Target, an ArsR family transcriptional regulator from Euryarchaeota: MYQRILKLLENEESPLSAETISEKTKESLMKTKSLLLRLQEEGKVESTKKDDIIVWQIKKKDDVEKKFEKMGR

Starting nanobody (VHH), numbered sequentially along the chain: QVQLQESGGGLVQPGGSLRLSCAASGFTPPPFIDYWVRQAPEKGLEWVSTIAGSRGSTYYKDSVKGRFTVSRDNAKNTLYLQMNSLKPEDAAQYYCAREVRYFFGGGDIYYRGQGTQVTVSS

Co-folded model of the target and the binder:
């Protein structure tokens, strides 16, 4: 279950909405949102708000390092 | 006001062990994603380890797997990094960091401590 979402997001170059993820994985929207929230808590995906839409992508190691560099000031 | 404070660094011989601590205070209740990162002289920041979520899932940089163990004591609001079999390449300033996430699409807020120095030399 998690694996289908993770594999989809790993192969996508751009963040996807929960609706698009639900459609592409053929899972219900409610279940998709629940799984995405669990994956976010576990640090495997991240969400951002873009034009009032919540989009999801894989949380990358390089992003963590860059974010900490910004905080160091 | 939130605060992270690292401790436990020092001088150790190759093959030795150290236990780093990161005391957290002033944060709202979980969930958190907590990190150990390090920086050697004239190098960039390097991610070392993550402990995430209410279940405390752990992740490690490949070069430290099997030698380092991250853990968390929620009752003491303290994050730990047990470092065994230390190598000269592990020498760095070690920082703990905390990511606070909100449910609704982000608001990633990252906090970092001032660091503790780990030196590995014979």
């Amino acid at each position: 279950m998690y694996q289908r979402i993770l594999k989809l997001l790993e192969n996508e170059e751009s963040p996807l909405s929960a609706e698009t993820i639900s459609e592409k994985t053929k899972e219900s929207l409610m279940k998709t949102k629940s799984l995405l929230l669990r994956l976010q808590e576990e640090g495997k995906v991240e969400s951002t708000k873009k034009d009032d839409i919540i989009v999801w992508q894989i949380k990358k190691k390089d992003d963590v390092e860059k974010k900490f560099e910004k905080m160091g000031r | 006001q939130v605060q992270l404070q690292e401790s436990g660094g020092g001088l150790v011989q190759p093959g030795g062990s150290l236990r780093l601590s990161c005391a957290a205070s002033g944060f709202t209740p979980p969930p958190f994603i907590d990190y150990w990162v390090r920086q050697a002289p004239e190098k960039g920041l390097e991610w070392v380890s993550t402990i995430a979520g209410s279940r405390g899932s752990t992740y490690y940089k490949d070069s430290v797997k099997g030698r380092f163990t991250v853990s968390r004591d929620n009752a003491k609001n303290t994050l730990y990094l047990q470092m065994n079999s230390l190598k000269p390449e592990d020498a760095a300033q070690y920082y703990c960091a905390r990511e606070v996430r909100y449910f609704f699409g982000g608001g990633d807020i990252y906090y970092r401590g001032q660091g503790t120095q780990v030196t590995v030399s014979s």

Nothing was measured at the bench; all structures and effects on binding were computed.

## Candidate 1: position 101

With the CDR3 swap Arg101 to Phe in place, the target was predicted to be engaged better than by the starting design. Arginine had hydrogen-bonded to the target's Gln40 and Ser47 backbone. Phenylalanine instead lay against Gln40 and Glu41, while the binder's Gly106 and Gly107 took up bonding to Ser47. The ring may have let the loop settle against that strand. This candidate became the current lead.

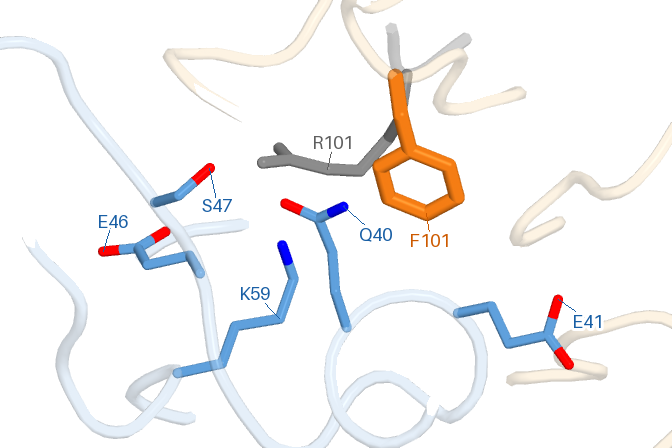
Arg101 to Phe, with the old side chain gray, the new one orange, and target residues Gln40, Glu41, Glu46, Ser47 and Lys59 blue. Each close-up shows one of several predicted models, with close polar atoms joined by dashes; the discussion ignores those that don't recur across predictions.

## Candidate 2: position 109

Swapping Ile109 to Tyr in CDR3 improved predicted binding. Neither residue held a steady contact with the target, so any benefit was probably indirect. Framework Val37 and Trp47 gained contacts around the target's Lys61, Asp62 and Val64, though others lapsed, including the bond from binder Gly107 to target Ser47. The swap was carried forward.

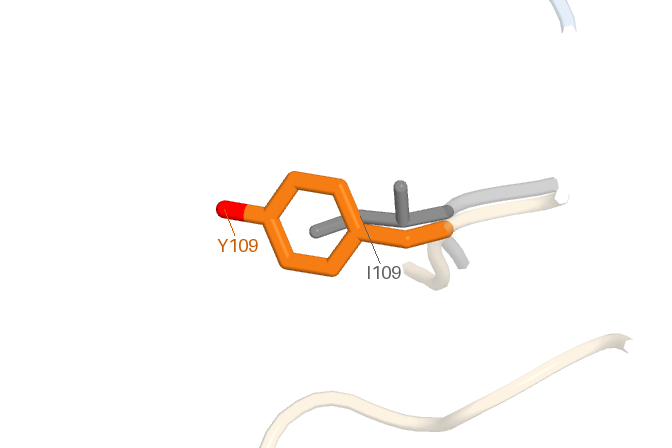
Ile109 to Tyr, with no target residue close enough to draw.

## Candidate 3: position 53

When the binder took on Gly53 to Leu in CDR2, its modelled engagement was severely impaired. Glycine had made a backbone-to-backbone hydrogen bond with the target's Glu41, an approach that may leave no room for a side chain. The variant could not be placed reliably on the target, and the current lead stood.

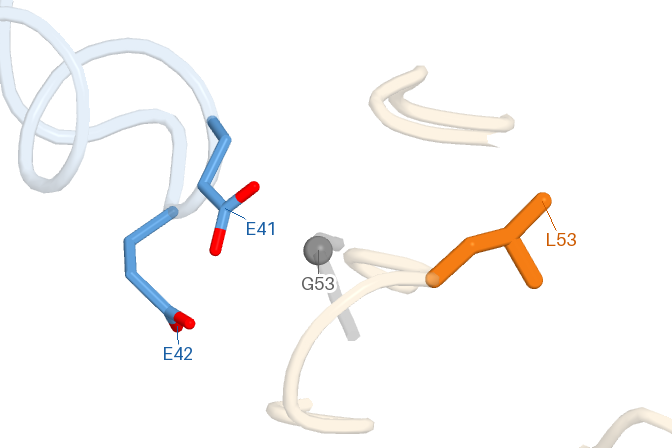
Gly53 to Leu, laid onto the earlier design's pose beside target Glu41 and Glu42.

## Candidate 4: position 57

With Ser57 to Asn in CDR2, the target was predicted to be engaged about as well as by the current lead. Serine's hydrogen bond to the target's Glu42 gave way to simple packing, suggesting that the bond was replaceable. The swap was not kept.

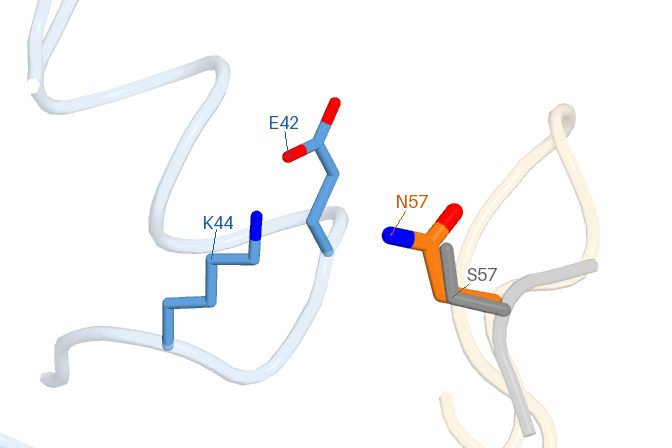
Ser57 to Asn, with target Glu42 and Lys44.

## Candidate 5: position 110

Once Tyr110 to Asp was made in CDR3, the binder was predicted to bind far worse. Tyrosine had rested against the target's Val64, Lys67 and Met71 and hydrogen-bonded to Lys59 and, through its backbone, Gly72. Aspartate formed a salt bridge with Lys67 but lost those bonds and the Val64 contact. A charge pair apparently could not replace the ring on this largely nonpolar patch, and tyrosine stayed.

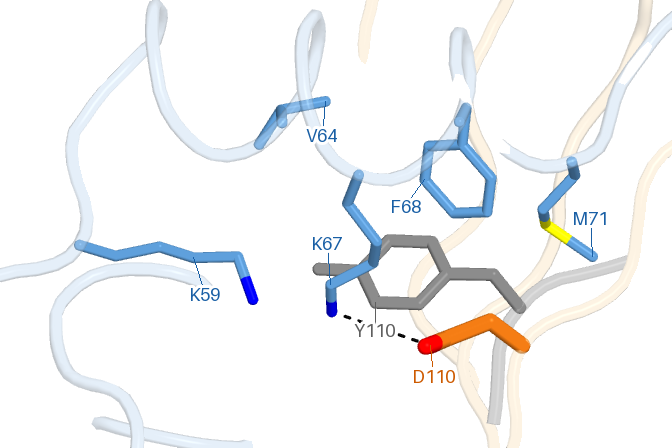
Tyr110 to Asp, with target Lys59, Val64, Lys67, Phe68 and Met71.

## Candidate 6: position 104

Taking on Phe104 to Trp in CDR3 impaired the binder's predicted engagement. Phenylalanine had only grazed the target's Leu37 and Ile54, and the larger tryptophan grazed Ile54 alone. Such faint contacts did not explain the loss. The swap was dropped.

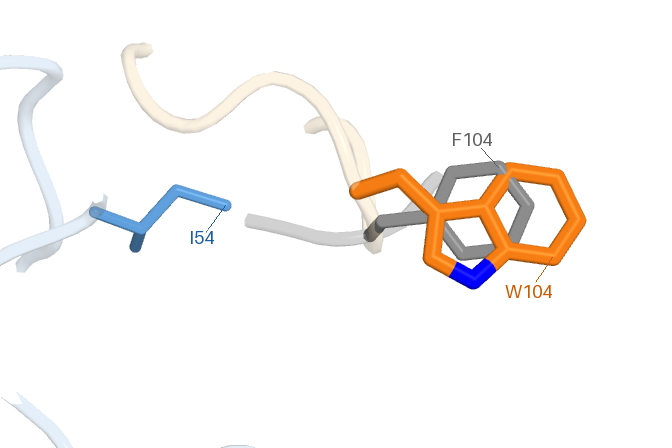
Phe104 to Trp, with target Ile54.

## Candidate 7: position 110

With Tyr110 to Glu in place, computed engagement was far worse than for the current lead. Like aspartate, glutamate paired with the target's Lys67 but gave up Val64 and the bonds to Lys59 and Gly72. A longer acid seemed no substitute for the aromatic ring either, so the current lead was unchanged.

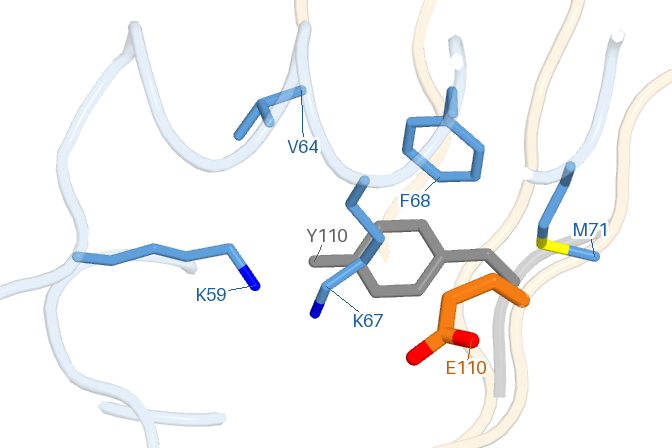
Tyr110 to Glu, with target Lys59, Val64, Lys67, Phe68 and Met71.

## Candidate 8: position 108

Swapping Asp108 to Ser in CDR3 made predicted binding far better. In the current lead, aspartate had only brushed the target's Lys59 and Lys67. Serine made no lasting contact, but the binder's Gly107 regained its backbone bond with target Ser47. Removing a poorly paired charge, which had sat near the target's Glu46 in the starting design, may have eased the loop's approach. This candidate became the current lead.

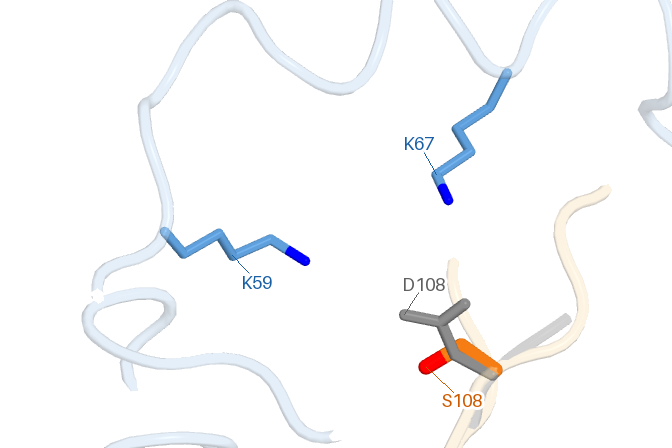
Asp108 to Ser, with target Lys59 and Lys67.

## Candidate 9: position 110

When the binder took on Tyr110 to Leu, its predicted engagement fell sharply. Leucine kept the packing against the target's Val64, Lys67 and Met71 and added Phe68, yet the bonds to Lys59 and Gly72 disappeared. Nonpolar contact alone appeared insufficient, pointing to a need for tyrosine's shape, its hydroxyl or both. The swap was set aside.

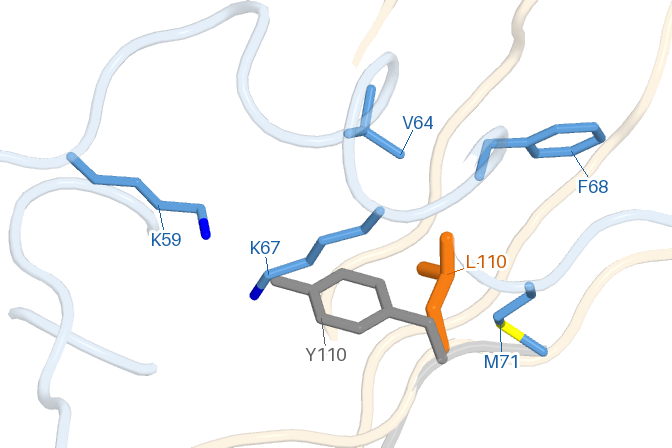
Tyr110 to Leu, with target Lys59, Val64, Lys67, Phe68 and Met71.

## Candidate 10: position 35

With Tyr35 to His in CDR1, the target was predicted to be engaged far worse than by the current lead. Both rings touched the target's Val64, but with histidine the binder's Tyr110 lost its bond to target Lys59, and other packing shifted. The smaller, more polar ring may have supported its neighbours less well. Tyrosine was retained.

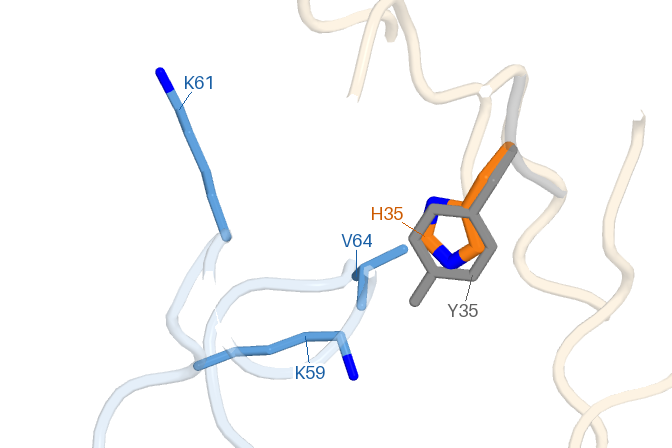
Tyr35 to His, with target Lys59, Lys61 and Val64.

## Candidate 11: position 53

Once Gly53 to Arg was made, the binder was expected to bind far worse. Despite its complementary charge, arginine scarcely reached the target's Glu41, and glycine's backbone bond to that residue was gone. As with leucine, bulk probably prevented a close approach. Glycine stayed.

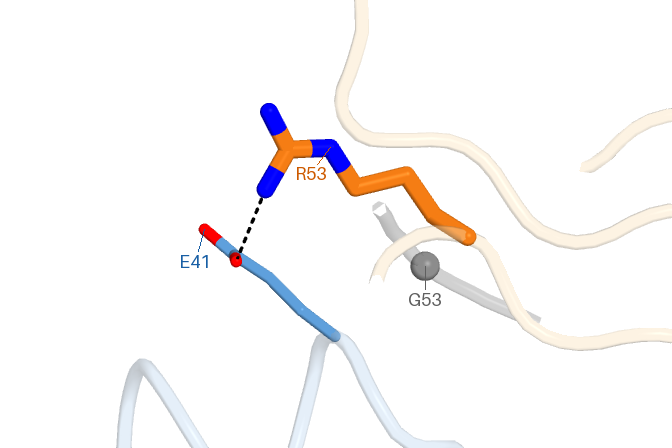
Gly53 to Arg, with target Glu41.

## Candidate 12: position 99

Taking on Glu99 to Asp in CDR3 greatly impaired modelled engagement. Both acids formed a salt bridge with the target's Lys59, so that contact did not explain the result. Holding it with a shorter side chain may have shifted the binder, whose Trp47 and Tyr59 lost contact with target Asp62 and Lys61, respectively. The swap was dropped.

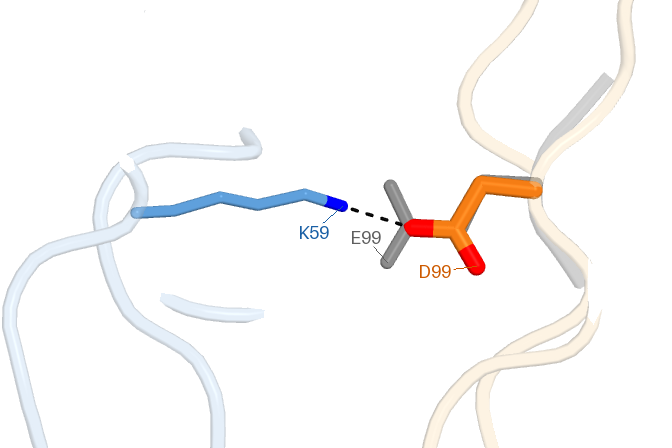
Glu99 to Asp, with target Lys59.

## Candidate 13: position 104

With Phe104 to Tyr in place, predicted engagement roughly matched that of the current lead. Either ring only skimmed the target's Ile54, and the added hydroxyl found no partner on the target. Phenylalanine was kept.

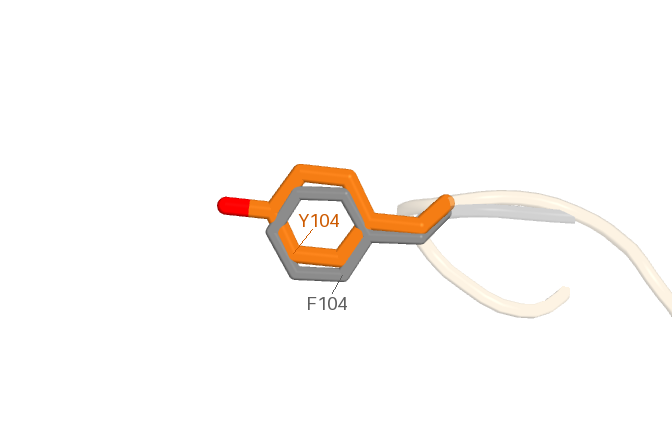
Phe104 to Tyr, with no target residue close enough to draw.

## Candidate 14: position 54

After the CDR2 swap Ser54 to Arg, the binder was predicted to bind about equally well. Serine had hydrogen-bonded to the target's Glu41, whereas arginine met it with packing, a backbone hydrogen bond and a salt bridge. The cost of ordering and desolvating a long, charged side chain may have cancelled the gain. The current lead stood.

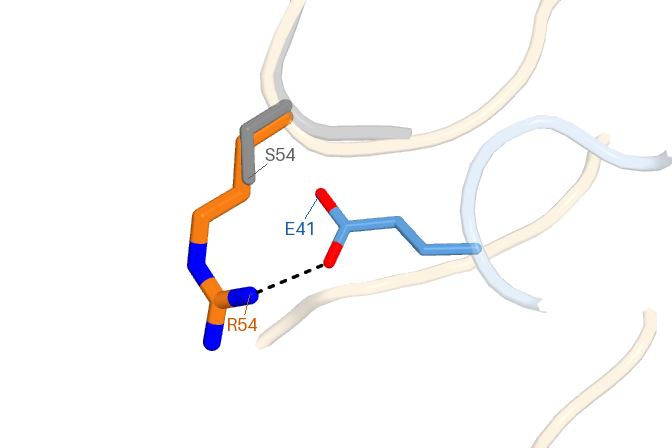
Ser54 to Arg, with target Glu41.

## Candidate 15: position 57

When the binder took on Ser57 to Thr, its computed engagement was essentially preserved. Threonine kept a hydroxyl but made only glancing contact with the target's Glu42, again suggesting that serine's hydrogen bond contributed little. The swap was not carried forward.

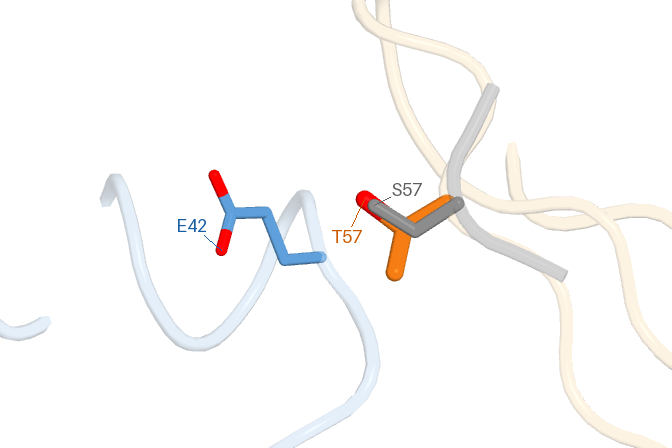
Ser57 to Thr, with target Glu42.

## Candidate 16: position 111

With Tyr111 to Pro in CDR3, the target was predicted to be engaged far worse than by the current lead. Tyrosine had lain against the target's Gly72, while proline merely brushed Met71. Farther along the loop, binder Gly106 lost its backbone bond to target Lys49, so proline's constrained backbone may have distorted CDR3. The swap was dropped.

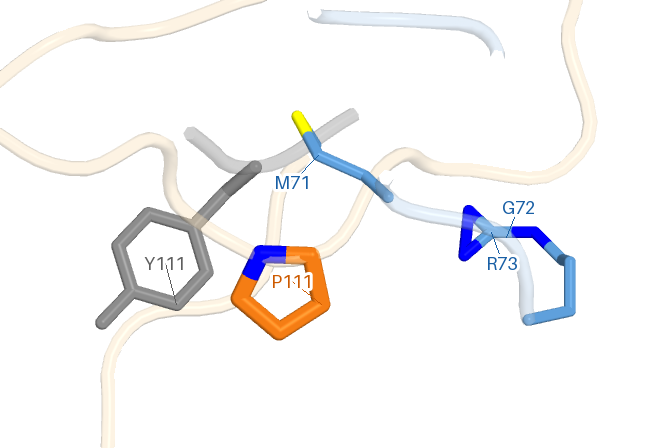
Tyr111 to Pro, with target Met71, Gly72 and Arg73.

## Final design

Candidate 8 was the best overall, combining Arg101 to Phe, Ile109 to Tyr and Asp108 to Ser. It was predicted to bind far better than the starting design, and its interface was modelled with confidence.

Final sequence: QVQLQESGGGLVQPGGSLRLSCAASGFTPPPFIDYWVRQAPEKGLEWVSTIAGSRGSTYYKDSVKGRFTVSRDNAKNTLYLQMNSLKPEDAAQYYCAREVFYFFGGGSYYYRGQGTQVTVSS

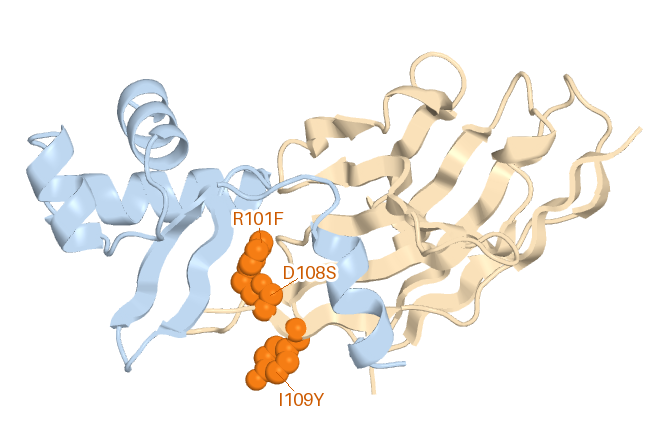
The whole final complex, with the target pale blue, the binder pale orange and side chains that differ from the start as orange spheres.

## What the predictions favored

The predictions favored aromatic and nonpolar cover for the target's Val64, Phe68 and Met71, supplied by binder residues including Tyr35, Val37, Leu45, Trp47 and Tyr110. Of these, only the tyrosines were varied, and neither tolerated the replacements tried. The target's Lys59 was best served by the binder's Tyr110 and the longer acid, Glu99.

Near the target's Gln40 and Glu41, the binder did best with phenylalanine at 101 and glycine at 53. Serine at 108 and tyrosine at 109 were preferred despite making no steady contact, perhaps through effects on the shape of CDR3, whose backbone bonded to target Ser47 and Lys49. Binder positions 54 and 57 accepted other polar residues, and 104 accepted tyrosine, all without gain.

The changes to avoid in the binder were bulk at 53, histidine at 35, a shorter acid at 99, tryptophan at 104, aspartate at 108, an acid or leucine at 110, and proline at 111.